Scientist: How does an antibody grip a surface where charged groups and small polar side chains, well served by water, surround only a little hydrophobic area? That is the problem at this site of helices and loops on a DUF3718 domain-containing protein from Thalassotalea.

The target sequence is: MKNIIISASIIVLSLTFAPQSNASSIAQSLCEFVNVDNKVRLRSFLKANKLKVRNVFNSTSCNGQNLLEFAAQRNATETGTMIIRKLSKTIVKNNLAVLSSTSLSSVAEQRVNG

The starting antibody Fv is: VH: QVKLVESGGGVVQPGRSLRLSCEASGFTIKDHFIHWVRQAPGKGLEWVAVINGNGEFEYYADSVKGRFTISRDNSKNTVFMQMDSLRAEDTAVYYCHRRFFSGNGIIAYWGQGTLVTVSS VL: DIQMTQSPSTLSASVGDRVTITCRASQFIYGNLAWYQQKPGKAPKLLIYKNDKLASGVPSRFSGSGSETHFTLTISSLQPDDVATYYCQELYNFPHTFGQGTKVEIK

Predicted starting complex, target first:
Amino acid sequence: MKNIIISASIIVLSLTFAPQSNASSIAQSLCEFVNVDNKVRLRSFLKANKLKVRNVFNSTSCNGQNLLEFAAQRNATETGTMIIRKLSKTIVKNNLAVLSSTSLSSVAEQRVNG
Amino acid sequence: QVKLVESGGGVVQPGRSLRLSCEASGFTIKDHFIHWVRQAPGKGLEWVAVINGNGEFEYYADSVKGRFTISRDNSKNTVFMQMDSLRAEDTAVYYCHRRFFSGNGIIAYWGQGTLVTVSS
Amino acid sequence: DIQMTQSPSTLSASVGDRVTITCRASQFIYGNLAWYQQKPGKAPKLLIYKNDKLASGVPSRFSGSGSETHFTLTISSLQPDDVATYYCQELYNFPHTFGQGTKVEIK
């Protein structure tokens, strides 16, 4: 059953950006997959749309936060780990303050060191 | 049992140096951030510095930047803080501190603290 | 740096009273806030993390709430064991700044 129309709950402000392009739609989907911590759907979505997290990170905002900040807020261990491993060391390093106090602390540490 | 034990505090004159140690037991510090937090007598808590697991990331509060150096020796399971050019306002109990996320929540560990007194 | 402003600085209440301590951040911290309890001569103890989540082993009379820049710690029924100084701390940016503290006393 597709009652995960959680898409219905996130909606909100797309009115002003209706013809803006797929960027808003992509960001909404990424935010939702992190919100529910669904790694399988995130991976499938990225593949189906030929997207790399590194390439969409700067244009993705989730409730005013970047994707790492949102993953930390949601304690999204599965999707957050996947995202951290695909982002540059510099991006992860710039978010260590918020990541260091979450379930993502160890994987963020490993990414920055490796 | 997880423990953090600070040592190296004492009484020194302004301009002198001290080196604090924080020895961990019950876990290995290799993959963890370790923080220093201080508290002047009768005052509030002040965050001082952090170091990451391999020591290549460090961050300092502005009040100590350039004078304090945090470091680690993972073979001794110990974090150090070298405190140079000490000033009267550095007088405080110094705690080492770690946060750990266990899946269900964050557990915070603190040492007992070590007193540094900087006075003439 | 993010400034964290606590109020009041001192609070006296009777056993059984509801106690509220506030903490204001100088910018949005997106719920990245912790509350600590510190008794004289002891290291701080974590009470609340991520704004409203109770740390392990902390009595349910403690709760955290708030959003954006305004946060509160509530003790629903003050007990003698709750006499302590309380600190908020933001965990959003380095340095992880503490509030100035609130000393809670019993009348």

Colleague: Numbering runs sequentially along each chain. All structures and outcomes here are model predictions, untested by experiment.

Scientist: Heavy-chain Asn54 lies against target Asn113 and hydrogen-bonds to it, while its backbone bonds to target Glu109. Should I expect N54T to leave binding intact, or change it?

Colleague: Predicted binding stays about level, so the parent sequence stands. Threonine loses the backbone bond but keeps both interactions with Asn113, which may be enough.

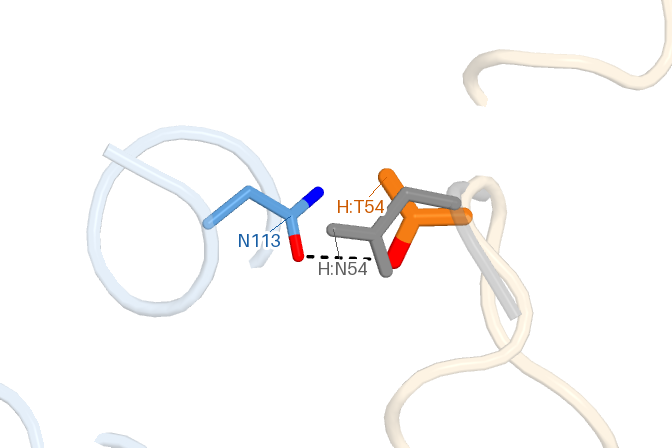
Heavy-chain N54T beside target Asn113, with the old side chain gray, the new one orange and the target blue. Here and below, any dashes link polar atoms that lie close in one sampled model; the discussion ignores those that don't recur across predictions.

Scientist: Light-chain Tyr30 covers target Gly64 and Gln65, bonding to the Gly64 backbone, and light-chain Asn93 grazes target Ala97. Is the Y30T/N93I mutant a stronger binder?

Colleague: No, it is predicted to be far weaker, with no reliable placement on the target. Threonine may be too short to reach that loop, though either replacement could be responsible.

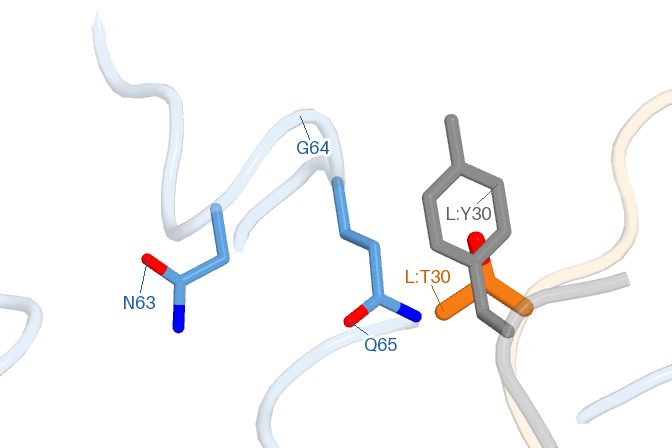
Light-chain Y30T, overlaid on the parent pose, near target Asn63, Gly64 and Gln65.

Scientist: Heavy-chain Phe57 rests on target Lys93 and Leu96, and light-chain Leu91 on target Ser101. After heavy-chain F57Y with light-chain Y30G/L91R, does binding go down?

Colleague: Yes, steeply in the prediction, and the docking is uncertain. Glycine removes the ring covering target Gly64, and arginine may bury a charge, but these effects cannot be separated.

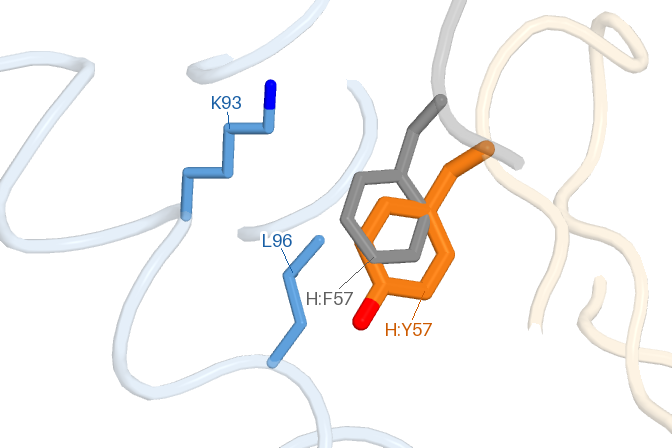
Heavy-chain F57Y near target Lys93 and Leu96.

Scientist: Heavy-chain Arg99 hydrogen-bonds to target Ser101. Should I worry about heavy-chain R99P with light-chain Y30E, at the Gly64 contact?

Colleague: Yes, binding is predicted to worsen greatly, and no dependable complex emerges. Proline could distort CDR-H3, while glutamate is a poor substitute for an aromatic face.

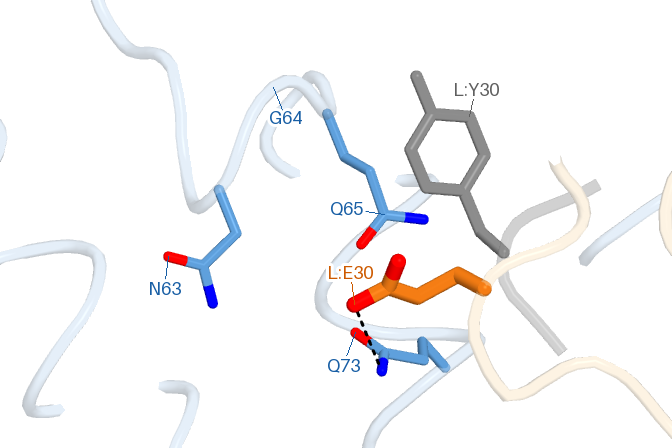
Light-chain Y30E near target Asn63, Gly64, Gln65 and Gln73.

Scientist: Heavy-chain Gly53 bonds through its backbone to target Glu109, Phe57 follows it against Lys93 and Leu96, and light-chain Asn32 brushes target Val98. Is heavy-chain G53H/F57L with light-chain N32I likely to be harmful?

Colleague: Yes, the model finds it very harmful and cannot settle on an arrangement. Perhaps histidine disturbs the CDR-H2 turn, or leucine covers less of the target than phenylalanine.

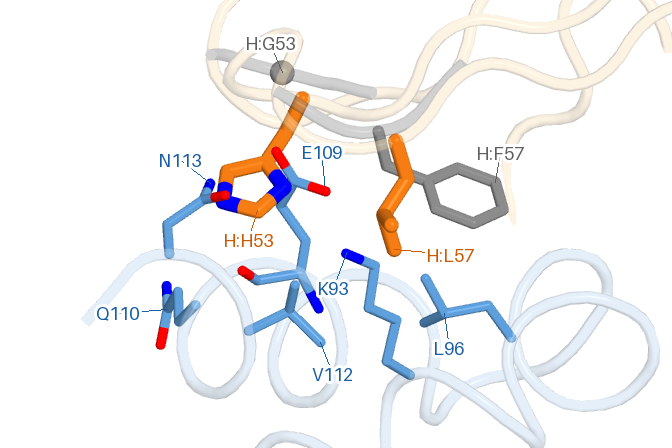
Heavy-chain G53H/F57L, overlaid on the parent pose, near target Lys93, Leu96, Glu109 and Asn113.

Scientist: Heavy-chain Phe33 meets target Leu96 and Ser100, and light-chain Lys50 bonds to the target's Ala72 backbone. Would heavy-chain F33V with light-chain Y30Q/K50Y change binding?

Colleague: Yes, much for the worse in the prediction, with no trustworthy structure. Lost aromatic surface is a plausible cause. Every mutant so far lacking light-chain Tyr30 fares badly, but each carries other replacements too.

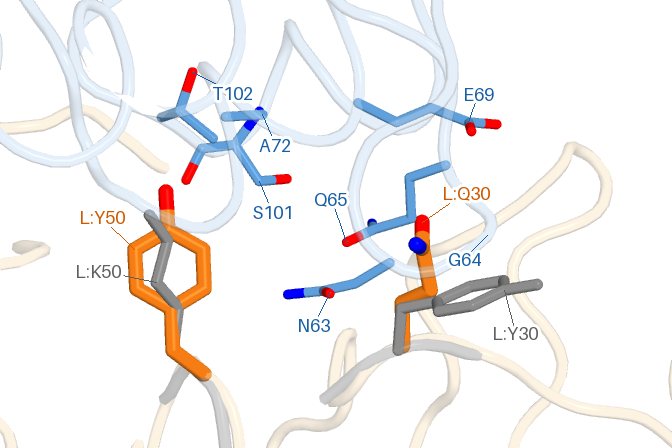
Light-chain Y30Q/K50Y, overlaid on the parent pose, near target Gly64, Gln65, Glu69 and Ala72.

Scientist: Heavy-chain Ile106 only skims target Ser101. Is the I106L mutant a stronger binder?

Colleague: Yes, it is predicted to be stronger and becomes the parent sequence. Leucine settles against Ser101, and light-chain His96 against target Ala97, although heavy-chain Asn54 loses its backbone bond to Glu109. Moving the side-chain branch outward probably improves the fit.

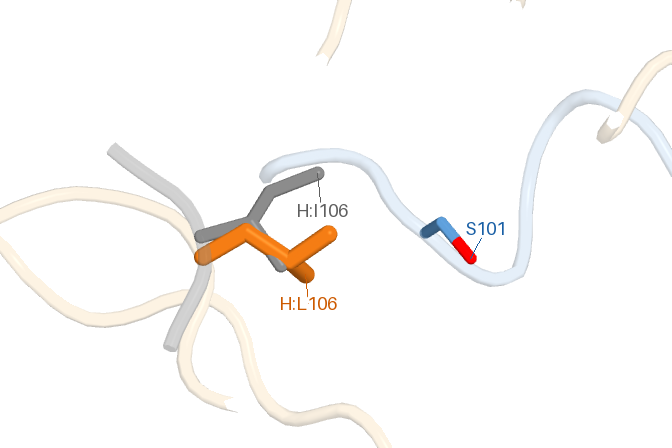
Heavy-chain I106L beside target Ser101.

Scientist: Heavy-chain Asn54 still bonds to target Asn113, while heavy-chain Glu56 lightly touches target Lys93 and Val112. After N54A/E56S, does binding go down?

Colleague: No, predicted binding goes up, and both replacements are carried forward. Ala54 contacts Asn113 and regains the backbone bond to Glu109, while Ser56 takes over bonding to Asn113. Removing a negative charge near Glu109 may also help.

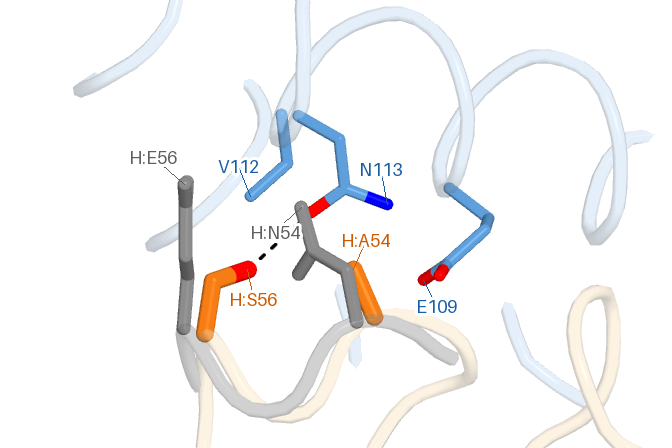
Heavy-chain N54A/E56S near target Glu109, Val112 and Asn113.

Scientist: Heavy-chain Leu106 now sits against target Ser101. Should I worry about L106F?

Colleague: Yes, binding is predicted to worsen, so leucine stays. Phenylalanine still meets Ser101, and the contacts don't explain the loss.

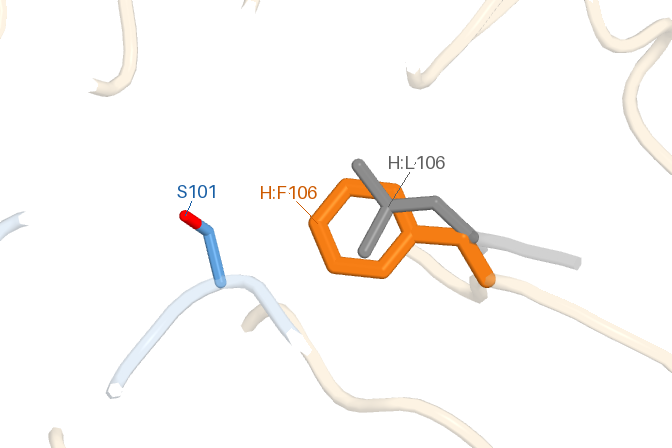
Heavy-chain L106F beside target Ser101.

Scientist: Heavy-chain Phe33 touches target Leu96 and Ser100. Light-chain Tyr92 bonds to target Glu69 and lies against it and Val98, while light-chain His96 bonds to the target's Ala97 backbone. Is heavy-chain F33W with light-chain Y92L/H96F likely to be harmful?

Colleague: Yes, the predicted harm is large. Trp33 gains a bond to Glu109 but leaves Ser100, and Leu92 gains a backbone bond to Val98 but abandons Glu69. Phe96 touches Ala97 without bonding, and light-chain Phe94 loses target Leu96. The new bonds apparently fail to compensate.

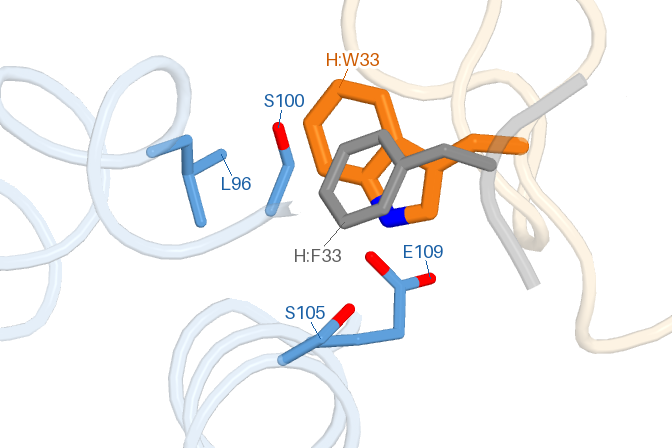
Heavy-chain F33W near target Leu96, Ser100, Ser105 and Glu109.

Scientist: Heavy-chain Gly53, Ser56 and Phe57 engage target Glu109, Asn113 and the Lys93–Leu96 patch, respectively. Should I expect G53S/S56Q/F57G to leave binding intact?

Colleague: No, predicted binding falls sharply, and the model has no clear placement. Enlarging the turn residues while removing the neighboring ring may undo the fit of CDR-H2.

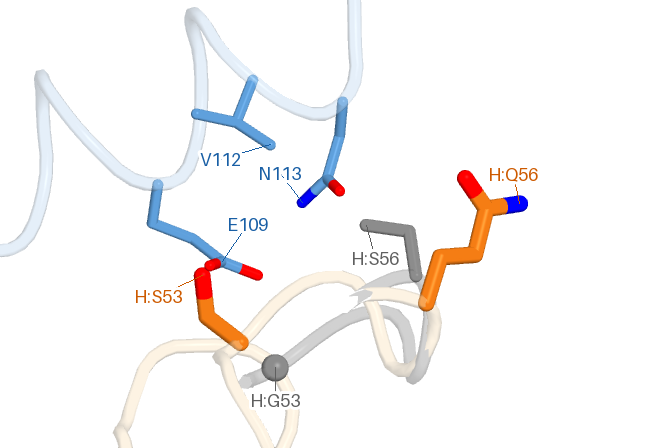
Heavy-chain G53S/S56Q, overlaid on the parent pose, near target Glu109, Val112 and Asn113.

Scientist: Heavy-chain Asn52 bonds to target Glu109 and Asn113, Arg99 bonds to target Ser101, and Phe101 covers target Asn75, Thr102 and Ser103. Is the heavy-chain N52S/R99L/F101E mutant a stronger binder?

Colleague: Yes, it is predicted to be far stronger and becomes the parent sequence. Ser52 keeps a bond to Glu109, which Ser56 now engages through both backbone and side chain. Glu101 contacts Asn75 and pairs backbones with target Ser101, while Leu99 makes only glancing contact. Heavy-chain Phe33 shifts from target Leu96 to Ser105, and heavy-chain Ala54 and Leu106 lose their packing. Closer polar pairing may explain the gain, but no single replacement can be credited.

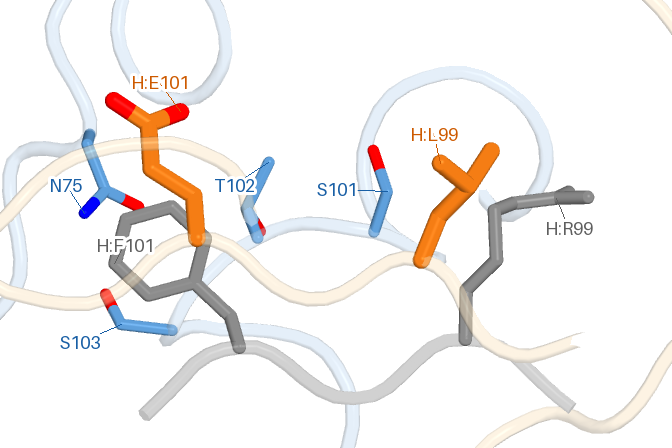
Heavy-chain R99L/F101E near target Asn75, Ser101, Thr102 and Ser103.

Scientist: In this parent sequence, heavy-chain Phe100 covers target Thr102 and Ser103, next to Glu101 with its Asn75 contact and backbone bond. After F100V/E101M, does binding go down?

Colleague: Yes, a long way in the prediction. Val100 makes no lasting contact, and Met101 touches Thr102 but loses both of glutamate's interactions. Light-chain Lys50 also loses packing against target Gln73. CDR-H3 seems to lose much of its hold.

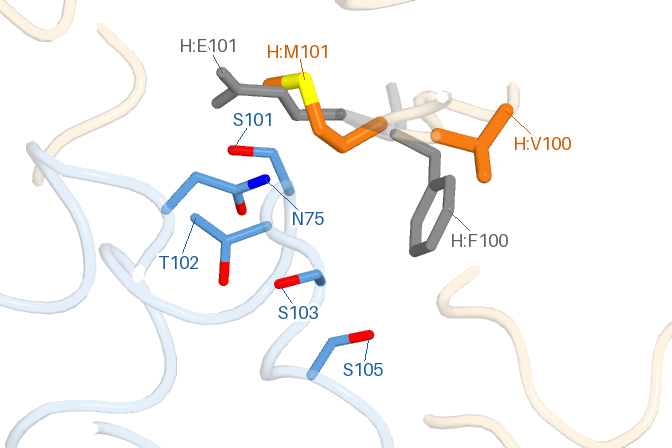
Heavy-chain F100V/E101M near target Asn75, Ser101, Thr102, Ser103 and Ser105.

Scientist: Heavy-chain Glu101 meets target Asn75 and Ser101, heavy-chain Ser102 brushes Asn75, and light-chain Asn93 brushes target Ala97. Should I worry about heavy-chain E101Q/S102H with light-chain N93F?

Colleague: Yes, binding is predicted to worsen greatly. Gln101 keeps glutamate's contacts, but His102 finds no stable partner and Phe93 still only grazes Ala97. Heavy-chain Phe100 leaves Thr102 and Ser103, and heavy-chain Phe57 leaves Lys93, suggesting that the damage spreads to unchanged residues.

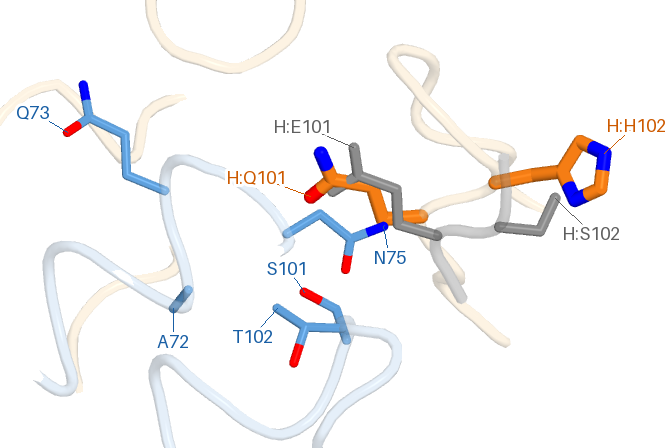
Heavy-chain E101Q/S102H near target Ala72, Gln73, Asn75, Ser101 and Thr102.

Scientist: Heavy-chain Gly53 bonds to target Glu109, and light-chain Tyr92 engages target Glu69 and Val98. Is heavy-chain G53K with light-chain Y92W likely to be harmful?

Colleague: Yes, very harmful according to the model. Lys53 keeps the backbone bond and adds bonds to target Ser105 and Ser106. However, Trp92 loses the Glu69 bond and the Val98 contact, and heavy-chain Phe100 leaves Thr102. The tyrosine hydroxyl may matter, since the leucine mutant lacks that bond too, though neither replacement occurs alone.

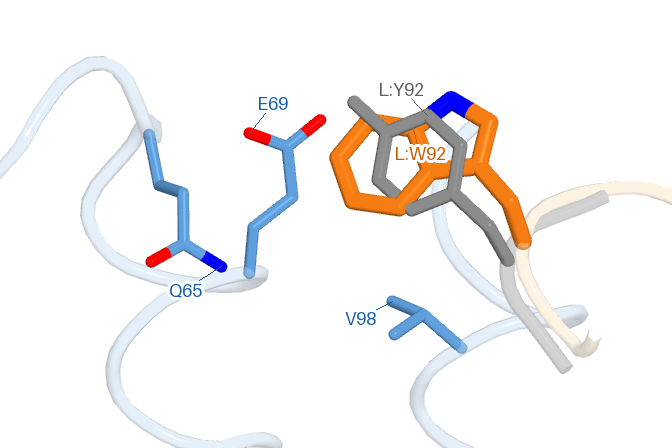
Light-chain Y92W near target Gln65, Glu69 and Val98.

Scientist: Heavy-chain Asp31 makes a backbone hydrogen bond with target Ser106. Should I expect D31M to leave binding intact, or change it?

Colleague: Predicted binding stays about the same, and the parent sequence is kept. Methionine rests against Ser106 instead, apparently an even trade.

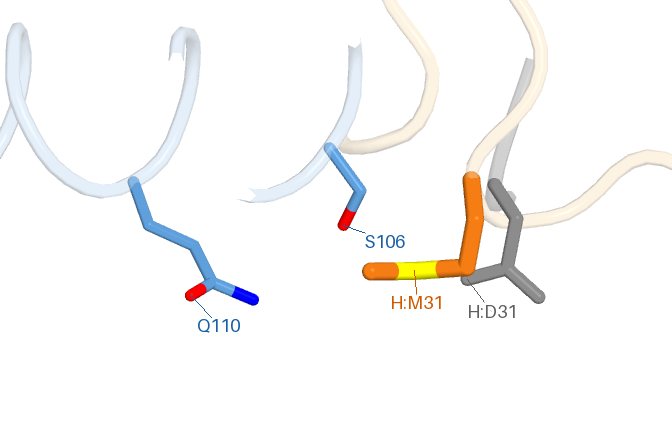
Heavy-chain D31M near target Ser106 and Gln110.

Scientist: Besides Asp31 at target Ser106, heavy-chain Gly55 bonds through its backbone to Glu109, and Ser56 bonds to Glu109 and Asn113. Is the D31Y/G55N/S56A mutant a stronger binder?

Colleague: No, it is predicted to be weaker. Tyr31 reaches target Glu109 and Gln110, but Asn55 has no persistent contact and Ala56 merely rests against Asn113. Fresh contacts to target Leu96 and Ser103 apparently cannot offset the lost CDR-H2 hydrogen bonds.

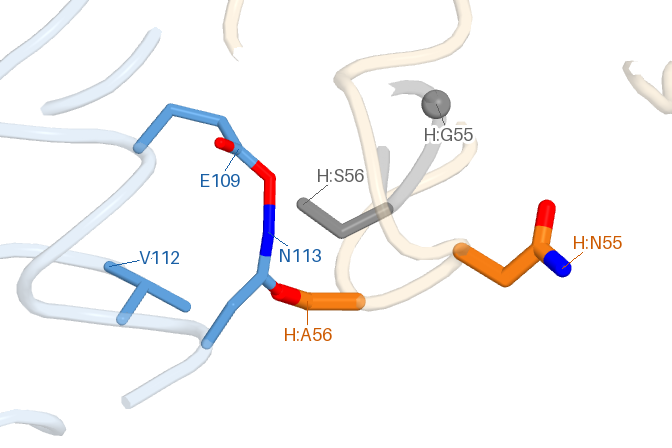
Heavy-chain G55N/S56A near target Glu109, Val112 and Asn113.

Scientist: Which design is best overall?

Colleague: Heavy-chain N52S/N54A/E56S/R99L/F101E/I106L with the original light chain. It is predicted to bind far better than the starting antibody, with a confidently modelled interface.

Its sequence is: VH: QVKLVESGGGVVQPGRSLRLSCEASGFTIKDHFIHWVRQAPGKGLEWVAVISGAGSFEYYADSVKGRFTISRDNSKNTVFMQMDSLRAEDTAVYYCHRLFESGNGLIAYWGQGTLVTVSS VL: DIQMTQSPSTLSASVGDRVTITCRASQFIYGNLAWYQQKPGKAPKLLIYKNDKLASGVPSRFSGSGSETHFTLTISSLQPDDVATYYCQELYNFPHTFGQGTKVEIK

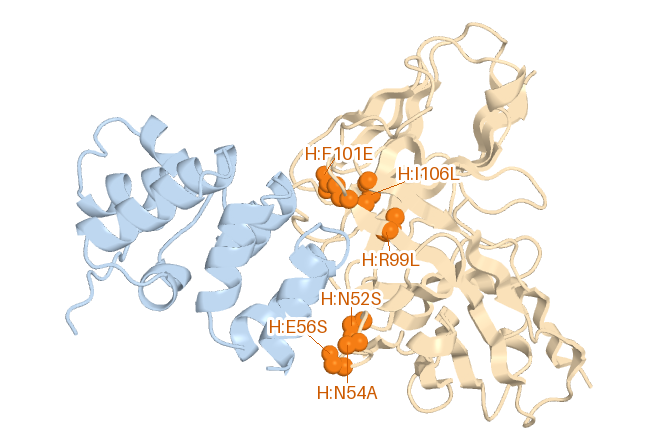
The final complex, with the target pale blue, the antibody pale orange and side chains that differ from the start as orange spheres.

Scientist: What does this target want from a binder?

Colleague: The predictions favor small residues at heavy-chain positions 52 to 56, surrounding target Glu109 with backbone and serine hydrogen bonds. They favor phenylalanine at heavy-chain 33, 57 and 100, covering target Ser100, Leu96 and Thr102, respectively. Glutamate suits heavy-chain 101, beside target Asn75, and leucine does best at heavy-chain 106, while heavy-chain 31 tolerates methionine.

On the light chain, they favor keeping Tyr30 over the target's Gly64 loop, Tyr92 bonded to Glu69, Lys50 at the Ala72 and Gln73 backbone, and Phe94 and His96 against Ala97. Most of this evidence comes from combined replacements, so individual preferences remain tentative. The predictions argue against enlarging the CDR-H2 glycines, stripping away aromatic rings, or accepting new contacts at the cost of the hydrogen bonds to Glu69 and Glu109.